# Side-chain edits at a nanobody interface with YtxJ

The nanobody covers a surface made of one helix face and the loops beside it, where exposed hydrophobic side chains lie among serines, charged residues and accessible backbone groups. This surface belongs to the target, the bacillithiol system redox-active protein YtxJ from Bacteroidota.

Target sequence: MKDWTSLNQISQIDDIKAVQGYSLIFKHSTRCSISMMAKRTFERYWDVIPDRVSLYFLDLINHRDISAYIAETFHVHHESPQILLIKDGECILDASHGDISADEVAEVINA

Starting nanobody (VHH): QVQLQESGGGLVQAGGSLRLSCTYSGQTSSIVAMGWFRQAPGKERETVATIFLRNGVTQYADAVKGRFTISRDNAKDTVYLEMNSLKPEDTAVYYCASQPGDADDDADLNWGQGTQVTVSS

All structures are computed rather than measured, as is every verdict on whether an edit helps binding, harms it or leaves it alone. Residues are numbered sequentially along each chain, not by an antibody scheme.

In the starting model, the binder's CDR2 loop lies against target H97, G98 and D99, while CDR3 runs along target S29 to S33 and reaches R64. All three CDRs contact target I34, and binder framework residues meet the helix at target S33, M37, R44 and Y45. Each mutant is made from the best design so far and compared with it.

## Around the target's H97 and S33

The first mutant, G101P in CDR3, is predicted to leave binding about the same and is not kept. Glycine and proline both only graze target H97. Binder L109 gains a contact with target I34 as binder A33 loses one, so the loop appears to accept a more rigid residue with little net effect.

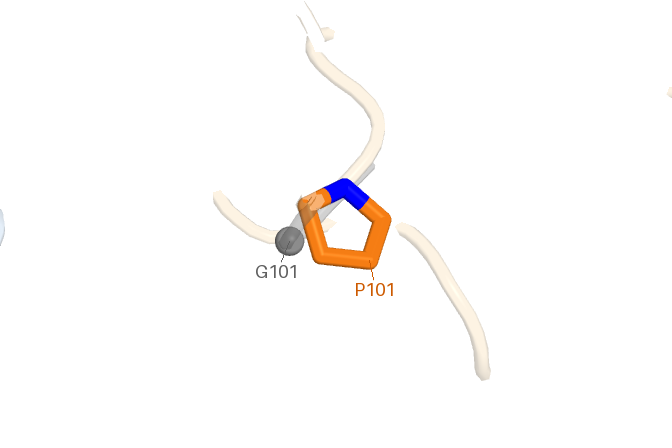
G101P is shown with the old residue in gray and the new one in orange; target residues, blue in close-ups, are too distant to be drawn here. The close-ups each come from a single predicted structure, whose polar contacts are dashed; the description keeps to bonds found in a majority of the models.

V57S, in CDR2, is computed to be neutral, and the starting design stays in place. Valine makes only marginal contact with target G98, whereas the serine hydroxyl forms a hydrogen bond to its backbone. The new bond may merely repay the cost of taking both polar groups out of water.

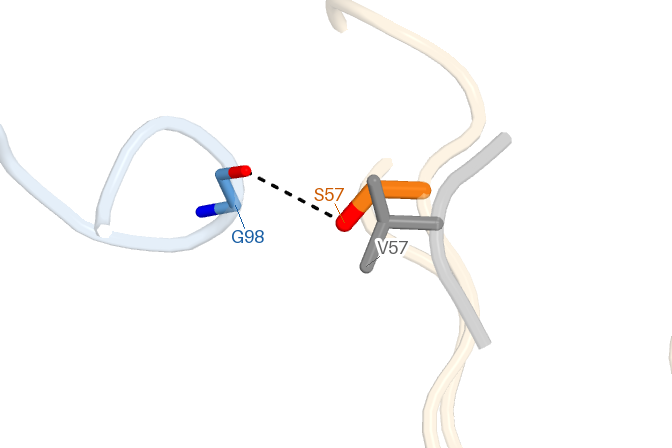
V57S is shown beside target G98.

F52I, also in CDR2, is predicted to weaken binding greatly and is discarded. The phenylalanine ring rests against target I34, H97 and G98, and with isoleucine the binder cannot be placed reliably on the target. A branched aliphatic side chain is probably a poor substitute for a flat ring here, although both are hydrophobic.

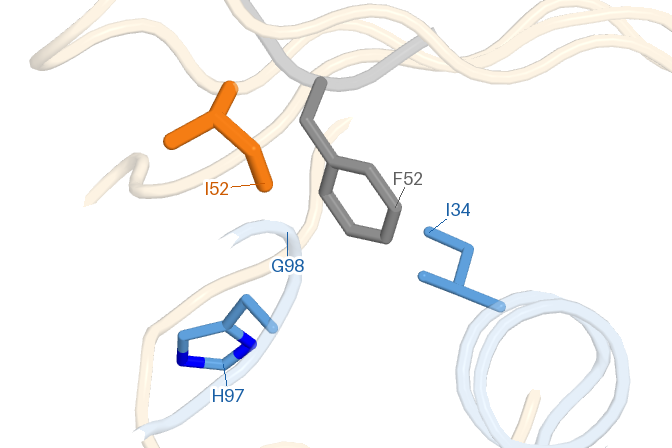
F52I is shown with target I34, H97 and G98.

The CDR3 mutant D106V is a much poorer predicted binder and is dropped. The aspartate makes a backbone-to-backbone hydrogen bond with target R31, lies against C32 and S33, and hydrogen-bonds to both the backbone and side chain of S33. The mutant yields no trustworthy model of the complex, plausibly because a valine side chain cannot accept hydrogen bonds.

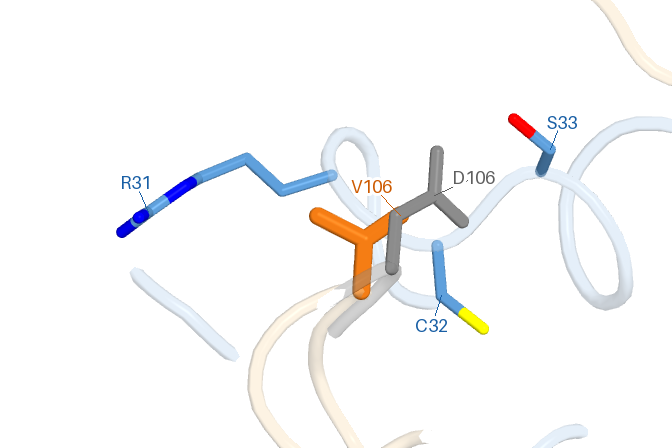
D106V is shown with target R31, C32 and S33.

With F52V, the design is expected to be a weaker binder, so phenylalanine stays. As with isoleucine, the binding geometry becomes uncertain once the ring against target I34, H97 and G98 is removed. The smaller valine is penalized less than isoleucine, which suggests that lost volume alone is not the explanation.

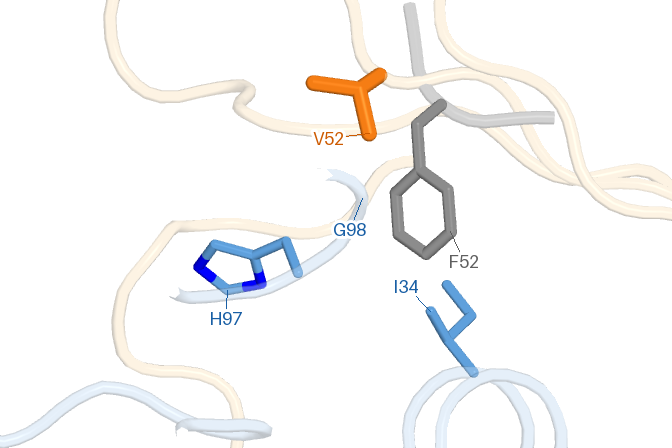
F52V is shown with target I34, H97 and G98.

F52Y is predicted to strengthen binding, and this mutant becomes the best design so far. Tyrosine touches the same target residues as phenylalanine: I34, H97 and G98. Taken with the two aliphatic edits, this points to a preference for an aromatic ring, which can lie flat against the backbone at a glycine. The contacts do not reveal what the hydroxyl adds.

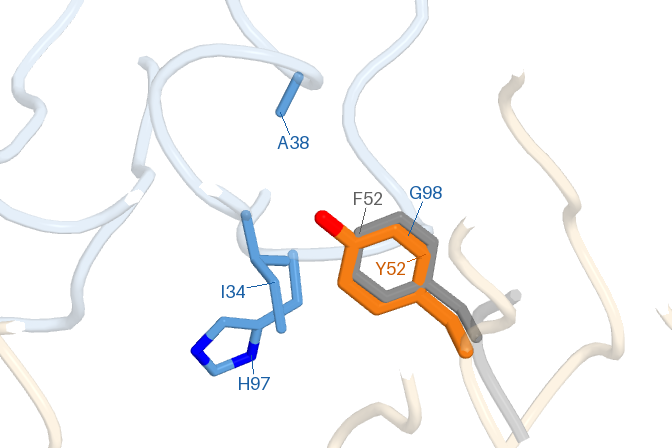
F52Y is shown with target I34, A38, H97 and G98.

## The target's G98–D99 and R31–S33 segments

N55L, made in CDR2 of the Y52 design, is computed to be unfavorable and is not retained. Asparagine hydrogen-bonds to target D99 and to the backbone of G98, while leucine only brushes D99. Binder A33 also loses contact with target I34. The two side chains are similar in size, so the missing amide is the likely cause.

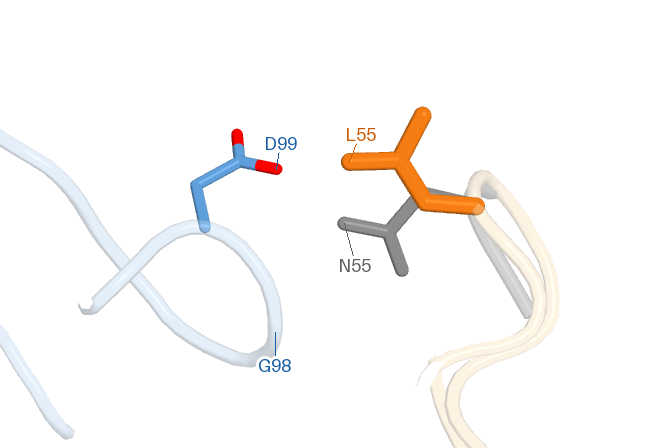
N55L is shown with target G98 and D99.

D106H is expected to give a far weaker binder and is rejected. Histidine rests against target R31 but keeps none of the aspartate's hydrogen bonds to R31 and S33, and neighboring binder D105 loses its own contact with R31. The ring is probably too bulky to sit where the carboxylate does.

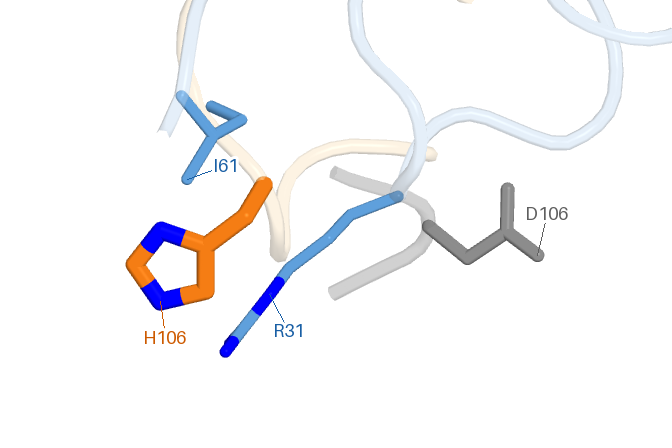
D106H is shown with target R31 and I61, with the old binder laid onto the new pose.

The D106N mutant is a poorer predicted binder, so aspartate remains. Asparagine preserves the hydrogen bonds to target R31 and S33, but its packing against C32 and S33 lapses, as does that of binder A33 against target I34. Target S33 lies at the start of a helix, where free backbone NH groups commonly favor a negative charge. A neutral amide may therefore fit the site while interacting less well.

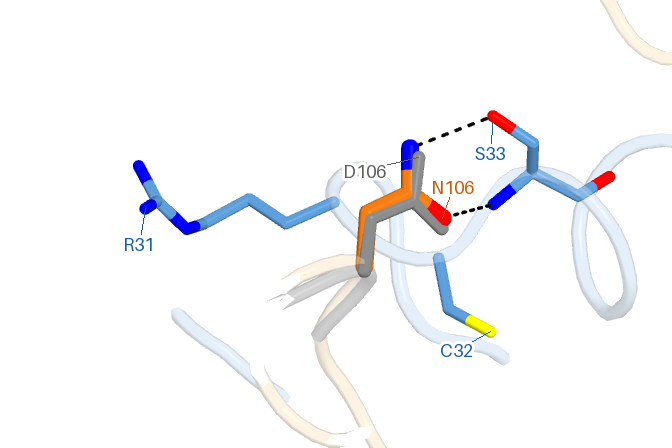
D106N is shown with target R31, C32 and S33.

G101P, now made in the Y52 design, brings no appreciable change in predicted binding and is left out. The position stays at the fringe of target H97, and binder L109 again gains contact with target I34 without evident benefit.

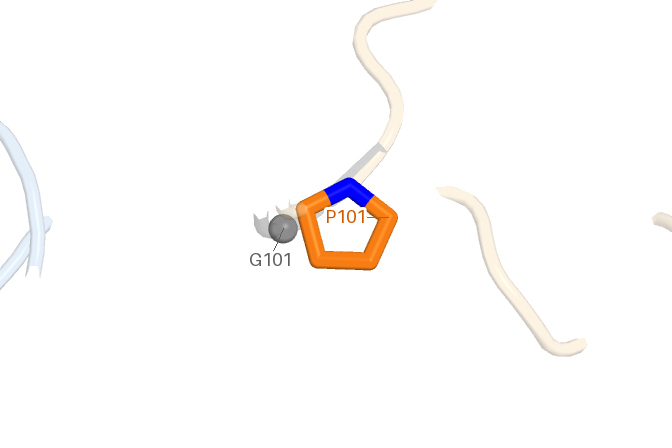
G101P is shown with no target residue near enough to be drawn.

R54S in CDR2 is expected to bind about as well as the best design so far, which keeps its arginine. The edit removes a salt bridge to target D99, and serine finds no lasting contact in its place. That bridge seems to contribute little, as is common for ion pairs that compete with water.

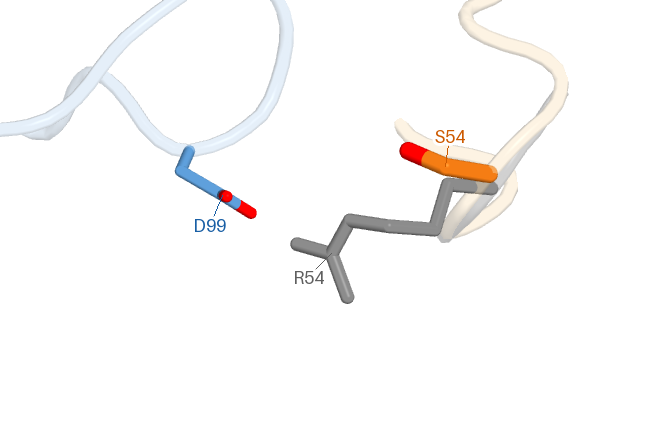
R54S is shown with target D99.

D106Q is computed to be highly unfavorable and is set aside. No dependable bound arrangement emerges, so the glutamine's contacts cannot be described. It both removes the charge and lengthens the side chain, which may together disrupt the close fit against target R31 to S33.

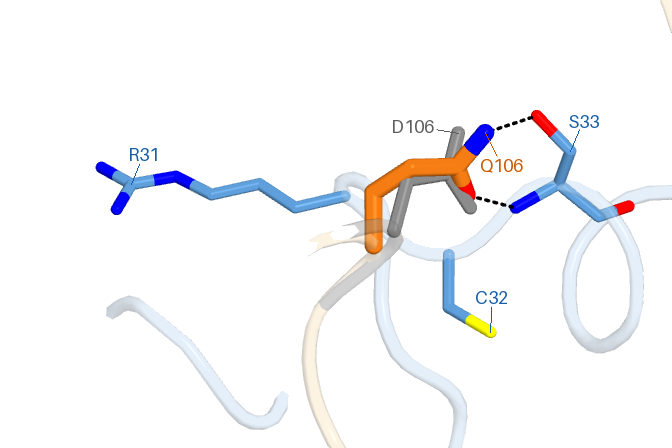
D106Q is shown with target R31, C32 and S33.

## CDR3 between target R64 and I34

The CDR3 edit D104E gives a better predicted binder and is carried forward with Y52. Both acids form a salt bridge with target R64 and use their backbone to hydrogen-bond to target S29. Glutamate gives up the contact with target I61, and binder A33 and Y52 cease to pack against target I34. The contacts alone do not explain the gain, though the longer side chain might reach R64 with less strain.

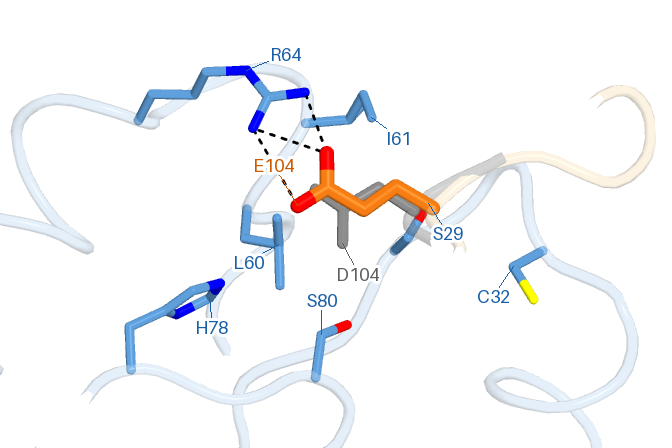
D104E is shown with nearby target residues, including S29, I61, R64 and S80.

D106E is predicted to weaken binding sharply and is not adopted. Glutamate retains the charge, the hydrogen bonds to target R31 and S33, and the packing against S33, so no lost contact accounts for the result. One possibility is that fitting an extra methylene into the same arrangement strains the side chain or the loop.

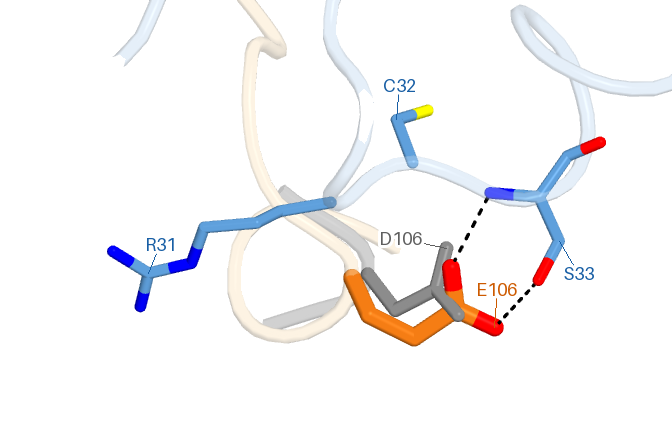
D106E is shown with target R31, C32 and S33.

Predicted binding is essentially unchanged by G101S, and glycine is kept. Like glycine and proline, serine scarcely reaches target H97, consistent with a position that has little direct role in the interface.

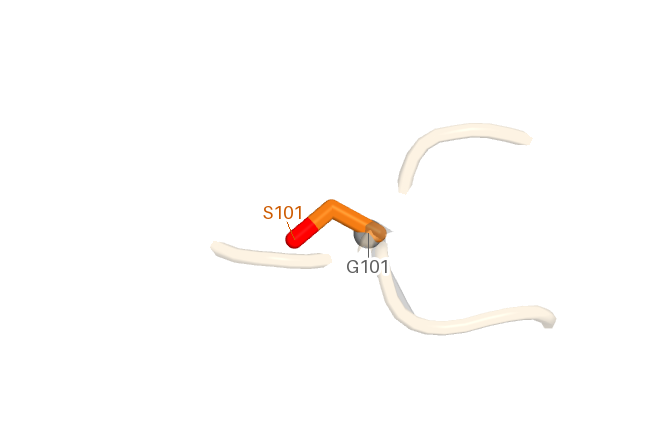
G101S is shown with no target residue within drawing distance.

A103M, in CDR3, is computed to be favorable and joins Y52 and E104 in the best design so far. Alanine has no persistent contact with the target, whereas methionine lies against target I34, P81 and H97, and its backbone hydrogen-bonds to target S80. Binder V32, A33 and V57 also gain contacts, with target H97, I34 and G98 respectively. The long, flexible, nonpolar side chain appears to fill space that alanine leaves empty, and it may help the other loops settle.

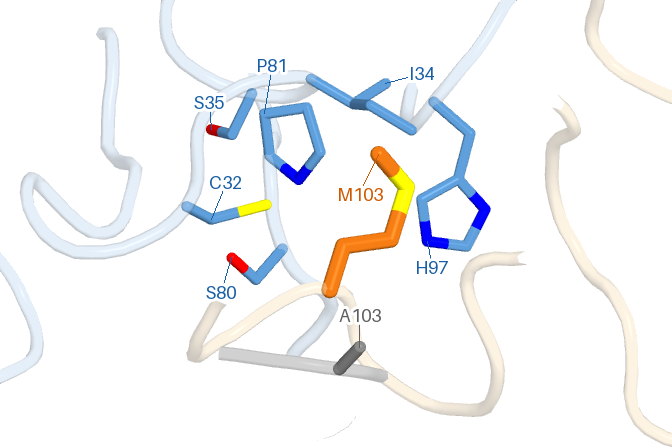
A103M is shown with target C32, I34, S35, S80, P81 and H97.

The L109K mutant, altered near the end of CDR3, is expected to be a much weaker binder and is discarded. Neither leucine nor lysine makes more than glancing contact with target I34, but the surroundings shift. Binder A33 and M103 lose target I34 and binder V57 loses target G98, while binder Y52 gains target I34 and binder E104 gains target S80. The effect is probably indirect: leucine may support the hydrophobic cluster around I34, which a nearby charge would disturb.

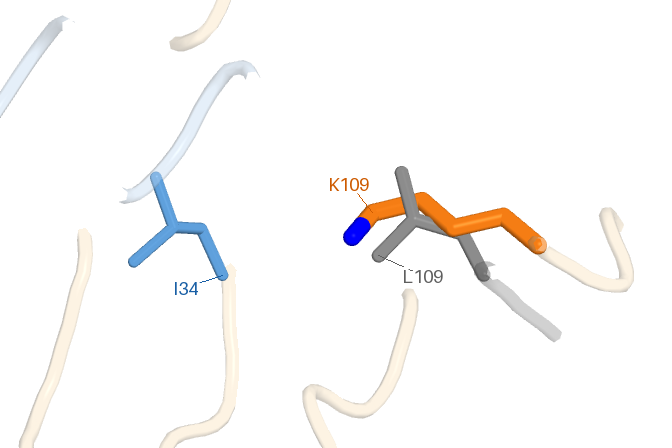
L109K is shown with target I34.

E104A is predicted to weaken binding severely, so glutamate is retained. The backbone hydrogen bond to target S29 survives, but the salt bridge to target R64 is gone. Binder M103 loses its contacts with target I34, S80 and P81, and binder D102 gains a hydrogen bond to target H97 while approaching the like charge of target E79. The salt bridge thus seems to hold this stretch of CDR3 in position for its neighbors.

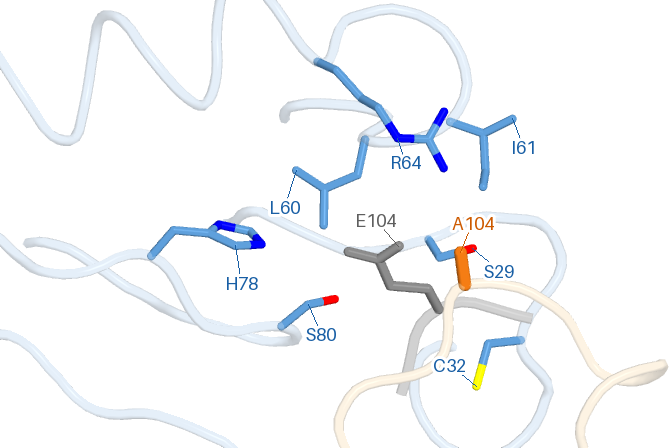
E104A is shown with nearby target residues, including S29, I61, R64 and S80.

## The interface as a whole

The best design overall carries F52Y, D104E and A103M. It is a far better predicted binder than the starting nanobody, and its interface is modelled with confidence.

Final sequence: QVQLQESGGGLVQAGGSLRLSCTYSGQTSSIVAMGWFRQAPGKERETVATIYLRNGVTQYADAVKGRFTISRDNAKDTVYLEMNSLKPEDTAVYYCASQPGDMEDDADLNWGQGTQVTVSS

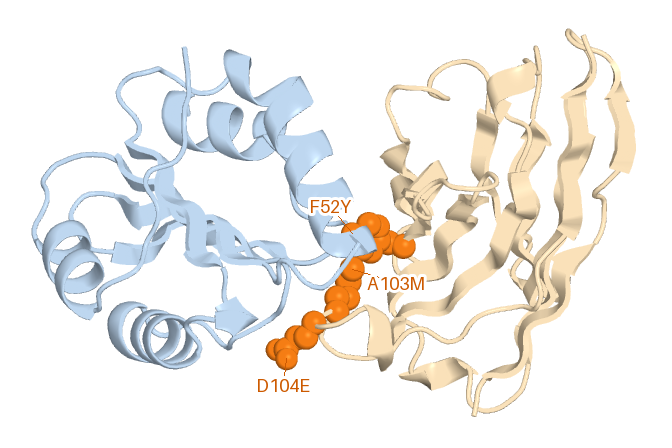
The whole final complex is shown with the target in pale blue, the binder in pale orange and the changed side chains Y52, M103 and E104 as orange spheres.

The predictions favor a binder that holds CDR3 on this target with two acidic residues. Binder position 106 needs a short carboxylate against target S33: every replacement tried for aspartate is computed to be unfavorable, asparagine least so. Position 104 needs an acid that reaches target R64, and there glutamate is preferred to aspartate. The same small substitution can therefore have opposite predicted effects just two residues apart. Next to it, position 103 favors methionine over alanine in the space between target I34, P81 and H97.

In CDR2, the predictions favor an aromatic ring at binder position 52 against target H97 and G98, with tyrosine the best of those tried, and a hydrogen-bonding side chain such as asparagine at 55 for target G98 and D99. Binder positions 54, 57 and 101 tolerate the edits tested, even when a salt bridge is lost or a hydrogen bond gained. The changes to avoid are branched aliphatic residues at 52, a nonpolar residue at 55, loss of the acid at 104, a longer or uncharged side chain at 106, and lysine in place of the leucine at 109 beside target I34.